Side-chain swaps in a minibinder against surfactant protein B

The target is surfactant protein B from Strongyloidea, and the chain used here may be just one domain of it.

Target sequence: MFAFTAFVILIAAADKVPRDHLDGPYCHMCEVIMNNVRGDFNYDFSNVSPSQLLAKIFYECDQNLAGPANMRCHQIAKDNLMLIYSDLQAGKGAYFICQQLSLC

The site is mostly helical. It includes the target's stretch from Lys78 to Gln89, where nonpolar Met82, Leu83 and Tyr85 lie among polar groups, and a loop from Ser46 to Ser49 that leads into a helix at Pro50 and Ser51. The binder is a miniprotein of 78 residues.

Starting sequence: QQQLKGVKASPEEREIVLDSLENMVRKWGEEVGRAEEMLRKFEEAAARLRALPPDEFFDGVIRAFNEFRAEHERLAAQ

Folding the sequences together gives this model.
Amino acid sequence: MFAFTAFVILIAAADKVPRDHLDGPYCHMCEVIMNNVRGDFNYDFSNVSPSQLLAKIFYECDQNLAGPANMRCHQIAKDNLMLIYSDLQAGKGAYFICQQLSLC
Amino acid sequence: QQQLKGVKASPEEREIVLDSLENMVRKWGEEVGRAEEMLRKFEEAAARLRALPPDEFFDGVIRAFNEFRAEHERLAAQ
Repeated sequence: MFAFTAFVILIAAADKVPRDHLDGPYCHMCEVIMNNVRGDFNYDFSNVSPSQLLAKIFYECDQNLAGPANMRCHQIAKDNLMLIYSDLQAGKGAYFICQQLSLC
Repeated sequence: QQQLKGVKASPEEREIVLDSLENMVRKWGEEVGRAEEMLRKFEEAAARLRALPPDEFFDGVIRAFNEFRAEHERLAAQ
């Protein structure tokens, strides 16, 4: 009785989202910033306030970007703070969050 | 740098957080065709949140966010 193994593999492969060359120019940088934020809080946001999160995202913007790109990084973080916070508290990964921000 | 539990929200931090919450409430309202009603409820909630002591503000915002998310989920399921 081996039919179920092939079915499970097929479903798992169908869930994989291929990376599209049409991801915006900021997709990778968004993922870097979100992964650095996630790692700095040890992937645990249960005791992190929205203010602490915003400060950390600003720090990552400042470390990875300059000029207009950094200004945009700060604005995106401010505009979407509660969305990012909710996703991080739910354990969402960087690519998911960056798709939610329309950067991937 | 030291993490501070129970960090008090400065007036600037409060407005940044409230602007983000407003943006989410607008998006959720638009998804269910109720943006004007949900934003009116947000303005009422924001007035109450602004009146909170600094050390209660973030708990209040998190509670309000969860209430608006639950209302959005309820309306979206209709």

At the outset, the binder meets the target through Glu13, Ser20, Asn23 and Met24 on helix 1, and Phe58, Val61, Ile62, Phe65 and Arg69 on helix 3. Each design is made from, and compared with, the best so far, called the incumbent. All structures and binding outcomes here are computed, not measured.

The first design swaps Gln3 to Asn in the binder's N-terminal loop, and the predicted effect on binding is about neutral. Gln3 has no lasting partner, and the shorter amide only grazes target Ser46, so little is at stake. The starting design remains the incumbent.

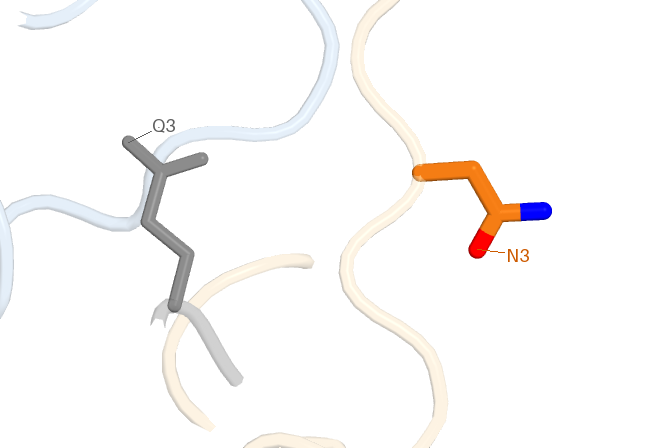
Gln3 to Asn, with the old binder overlaid on the new pose, the old side chain gray and the new orange; target residues, blue in close-ups, are too distant to appear. In every panel, a dashed line is a polar contact in that particular model; the text follows the consensus of the predictions, so the two can differ.

Swapping Met24 to Ser on helix 1 improves predicted binding greatly. Methionine rests against target Leu83, which serine hardly reaches, but binder Leu4 now meets target Ser49 and binder Arg69 gains a hydrogen bond to target Gln100. The smaller side chain may let the whole binder settle more favorably. This design becomes the incumbent.

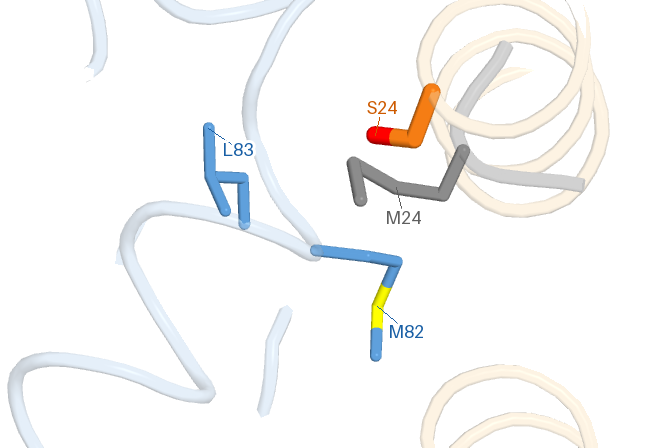
Met24 to Ser, beside target Met82 and Leu83.

With Gln2 to Gly and Phe58 to Ser, modelled binding is far weaker than the incumbent's. Gln2 had hydrogen-bonded to the target's Gln89 and Ser46 backbone, while Phe58 covered target Ser49 and Pro50. The variant cannot be placed reliably on the target. Both swaps strip away contacting atoms, so either could be responsible, and neither is kept.

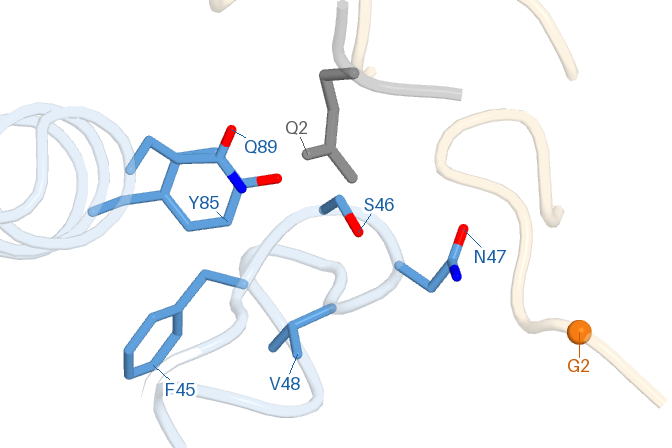
Gln2 to Gly, overlaid on the earlier pose near target Ser46 and Gln89.

On helix 3, changing Phe65 to Gln sharply decreases predicted affinity. The ring had lain across target Met82, Leu83 and Ser86. Glutamine still touches Met82 and Leu83, and hydrogen-bonds to their backbone and to Ser86. Contacts shift elsewhere: target Ser49 trades binder Leu4 and Phe58 for a bond to Glu13, and binder Arg69 loses target Ser86. The new hydrogen bonds apparently cannot replace a buried aromatic ring, and Phe65 stays.

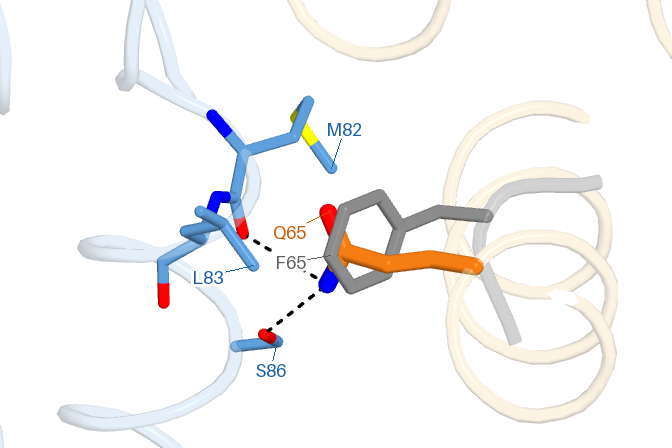
Phe65 to Gln, with target Met82, Leu83 and Ser86.

The next design pairs Lys27 to Ile with Phe58 to His, and the computed effect is strongly unfavorable. Lys27 had only brushed target Asn80, whereas Phe58 sat against target Ser49 and Pro50. No dependable pose emerges. A more polar ring may suit the proline poorly, but the two swaps are not separated, and both are dropped.

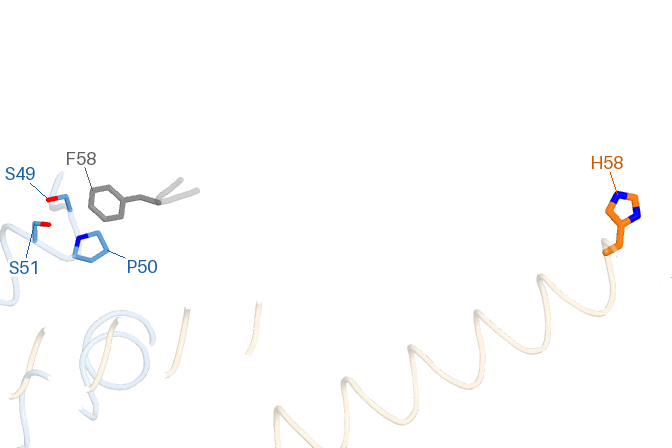
Phe58 to His, superimposed on the earlier pose by target Ser49, Pro50 and Ser51.

What Ser20 to Ile and Ile62 to Val do together is greatly reduce predicted binding. The Ser20 hydroxyl had bonded to the target backbone at Asp79, Leu81 and Met82, and Ile62 had leaned on target Tyr85. Isoleucine is bulkier than serine and has no hydroxyl, while valine shortens the reach toward the tyrosine. Either could matter, though the variant's placement is too uncertain to tell. The incumbent stands.

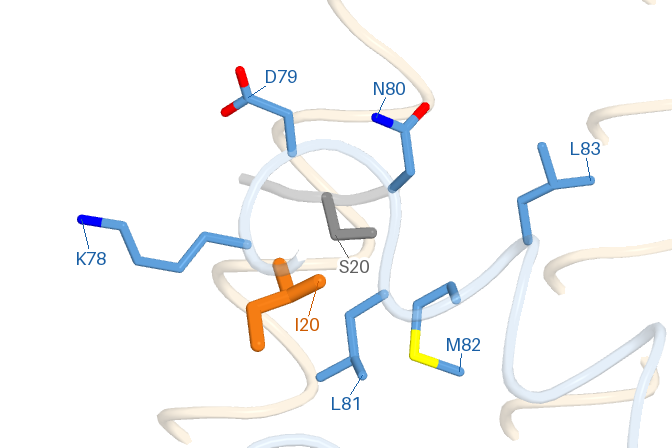
Ser20 to Ile, alongside target residues Lys78 through Leu83.

For Val61 to Leu with Phe65 to Trp, expected binding is much weaker than the incumbent's. Both positions keep their contact with target Met82, and tryptophan also retains target Leu83 and Ser86, adding a hydrogen bond to the latter. However, binder Val17 loses target Met82, and binder Arg69 loses its salt bridge to target Asp87 and its bond to Gln100. The added bulk plausibly displaces neighboring contacts, and the pair is discarded.

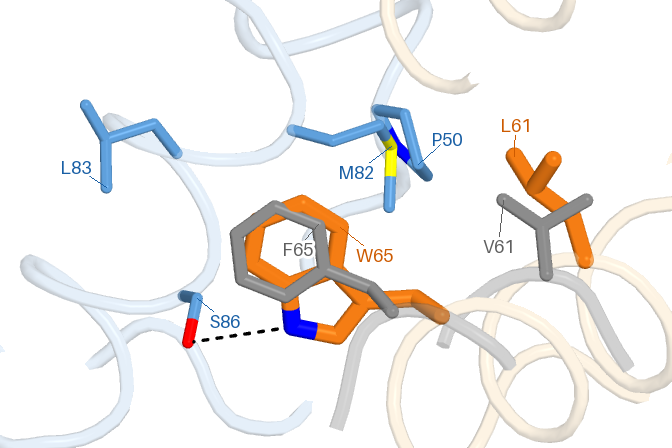
Val61 to Leu and Phe65 to Trp, with target Pro50, Met82, Leu83 and Ser86.

In the binder's N-terminal loop, changing Gln2 to Asn and Gln3 to Asn increases predicted affinity. Position 2 gives up its hydrogen bonds to target Ser46 and Gln89. Position 3, previously in marginal contact, now bonds backbone to backbone with target Ser46, and both touches and hydrogen-bonds to target Asn47. Target Met82 meanwhile gains binder Ser20 and loses Val61. The shorter amides may help the two loops align. Since Asn3 alone was neutral in the starting design, the gain may depend on Asn2 or on the Ser24 background. Both swaps are carried forward.

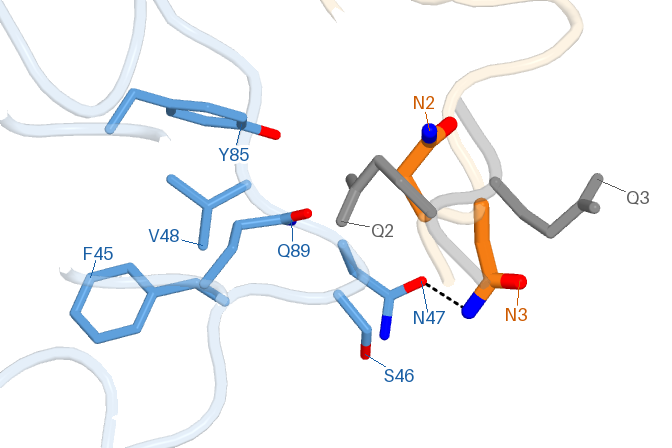
Gln2 to Asn and Gln3 to Asn, near target Ser46, Asn47 and Gln89.

Leu21 to Met, on helix 1, has a favorable predicted effect. Either side chain only skims target Met82. Elsewhere, binder Leu4 gains target Asn47 and binder Asn66 bonds to target Ser86, while binder Ser20 loses its bonds to the target backbone at Asp79 and Leu81 and its packing against Met82. These mixed changes do not clearly explain the gain. Met21 joins the incumbent.

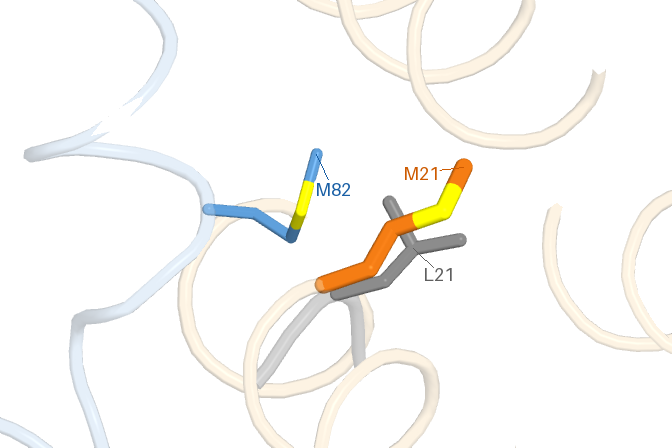
Leu21 to Met, next to target Met82.

Swapping Ile16 to Trp on the same helix reduces modelled binding. Isoleucine lies against target Lys78, whereas tryptophan meets target Leu54 instead. Binder Ser20 picks up target Asn80, but binder Ile62 loses target Pro50. The large ring may shift how the helices sit, and Ile16 is retained.

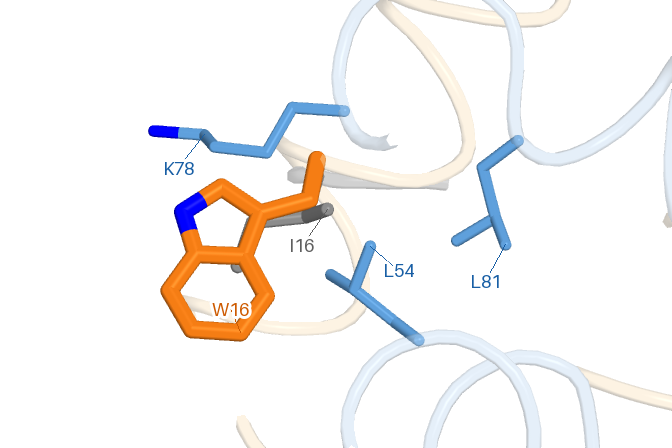
Ile16 to Trp, with target Leu54, Lys78 and Leu81.

With Leu4 to Trp, predicted binding falls far below the incumbent's. From the binder's loop, leucine had nestled against target Asn47, Val48 and Ser49, and the variant finds no convincing bound position. Tryptophan is probably too large for this space, so Leu4 stays.

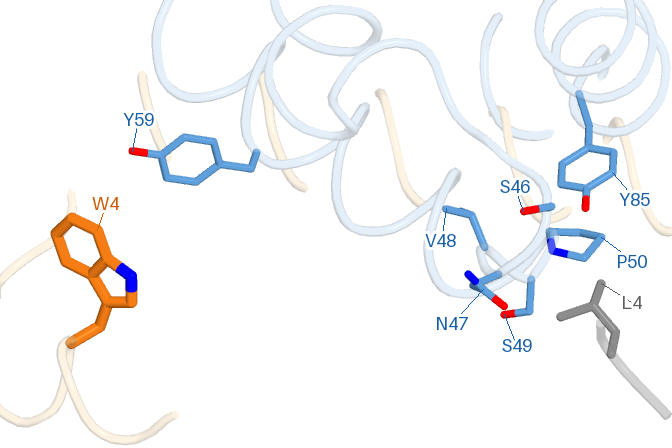
Leu4 to Trp, overlaid on the earlier pose near target Asn47, Val48, Ser49 and Tyr85.

Changing Phe65 to Glu greatly decreases computed affinity. The phenyl ring had covered target Met82, Leu83 and Ser86, and no trustworthy pose shows what replaces it. A charge would likely be costly to bury on this largely nonpolar patch, in keeping with the glutamine result. The swap is rejected.

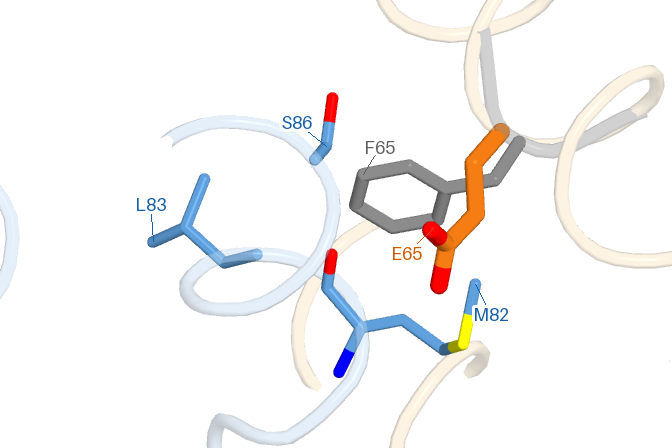
Phe65 to Glu, set on the earlier pose beside target Met82, Leu83 and Ser86.

Another design combines Ser24 to Asp with Lys27 to Ser, and its predicted effect is highly unfavorable. Ser24 had made only glancing contact with target Leu83, as had Lys27 with target Gln100 and Ser102. The variant has no reliable placement. A carboxylate beside leucine may be costly, but so may losing the lysine's positive charge. Neither swap is kept.

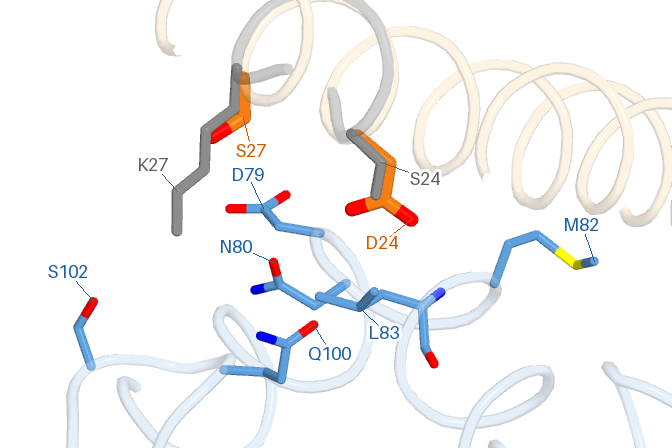
Ser24 to Asp and Lys27 to Ser, overlaid on the earlier pose near target Leu83, Gln100 and Ser102.

Ser20 to Glu together with Arg69 to Tyr reduces expected binding severely. Ser20 had touched target Leu81 and bonded to the Met82 backbone, while Arg69 bonded to target Ser86 and paired with Asp87. The new complex is uncertain. Glutamate may crowd the target backbone, and tyrosine cannot form the salt bridge, so either could contribute. The incumbent holds.

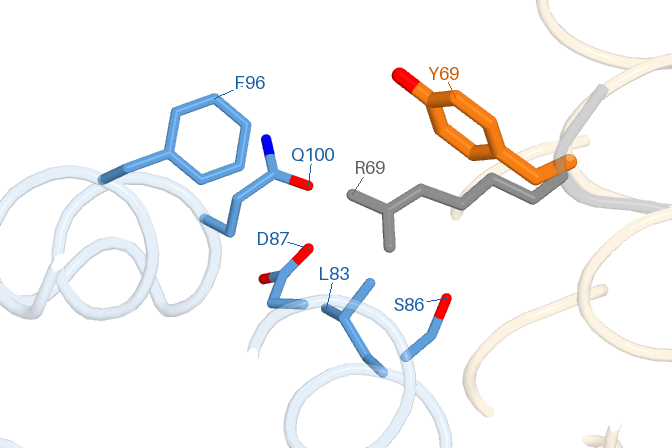
Arg69 to Tyr, superimposed on the earlier pose by target Ser86, Asp87 and Gln100.

For Ile62 to Leu on helix 3, modelled binding is weaker than the incumbent's. Isoleucine spans target Pro50 and Tyr85; leucine keeps Tyr85 but exchanges Pro50 for Ser86 and Gln89. Although binder Val17 and Ser20 gain contacts, binder Leu4 loses target Asn47 and Val48. The two isomers are equal in size, which suggests that branching matters here. Ile62 remains.

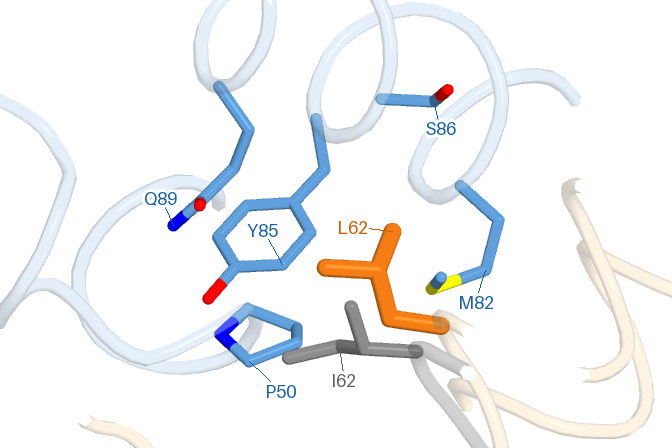
Ile62 to Leu, among target Pro50, Tyr85, Ser86 and Gln89.

Changing Asn3 to Phe and Glu13 to Lys steeply decreases predicted affinity. Asn3 had hydrogen-bonded to target Ser46 and Asn47, and Glu13 to target Ser51. No credible pose results. Phenylalanine removes the side-chain amide, and lysine turns a negative acceptor into a positive donor, but their separate costs are unknown. Both are dropped.

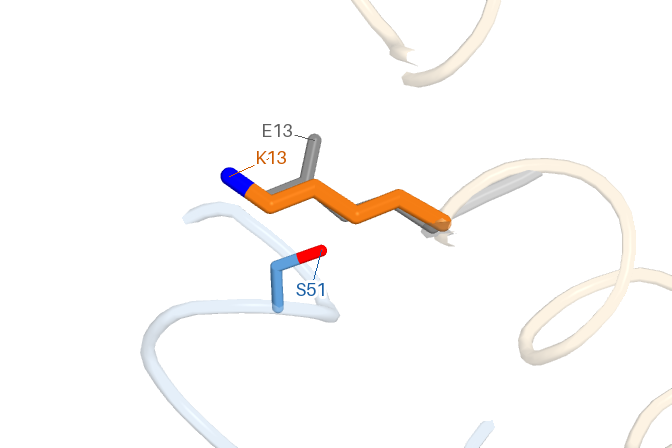
Glu13 to Lys, set on the earlier pose next to target Ser51.

Leu4 to Glu with Arg69 to Lys is strongly unfavorable for predicted binding. Leu4 had fitted against target Asn47 through Ser49, and Arg69 had linked target Ser86 and Asp87. The variant's position is unresolved. Glutamate puts a charge where a nonpolar side chain sat, and lysine, though positive, lacks arginine's broad hydrogen-bonding head. Either may be at fault, and the incumbent is unchanged.

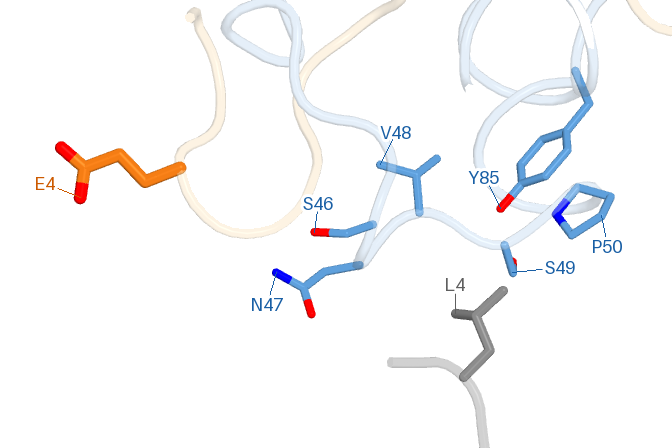
Leu4 to Glu, overlaid on the earlier pose near target Asn47, Val48 and Ser49.

The best design overall carries Gln2 to Asn, Gln3 to Asn, Leu21 to Met and Met24 to Ser. It is predicted to bind far better than the start, with a confidently modelled interface.

Final sequence: QNNLKGVKASPEEREIVLDSMENSVRKWGEEVGRAEEMLRKFEEAAARLRALPPDEFFDGVIRAFNEFRAEHERLAAQ

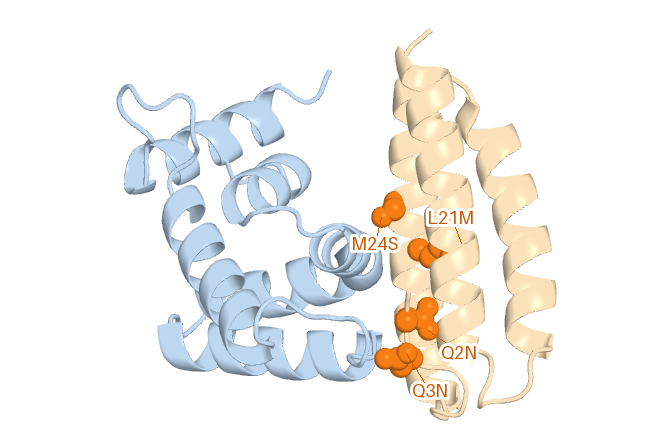
The whole final complex, with the target pale blue, the binder pale orange and the side chains that differ from the start as orange spheres.

Against this target, the predictions favor closely fitted nonpolar side chains: binder Phe65 over target Met82 and Leu83, binder Ile62 between target Pro50 and Tyr85, binder Leu4 along the target loop, and binder Ile16 against target Lys78. They also prefer a small, neutral serine at binder position 24 and, for unclear reasons, methionine at 21.

Evidence from paired swaps is less direct, but it supports keeping binder Phe58 on target Pro50, along with the polar contacts of binder Asn3 with target Ser46 and Asn47, Glu13 with target Ser51, Ser20 with the target backbone, and Arg69 with target Ser86 and Asp87. The predictions disfavor tryptophan at binder positions 4 and 16, added bulk at 61 and 65 together, and a polar or charged replacement for Phe65, even one that adds hydrogen bonds.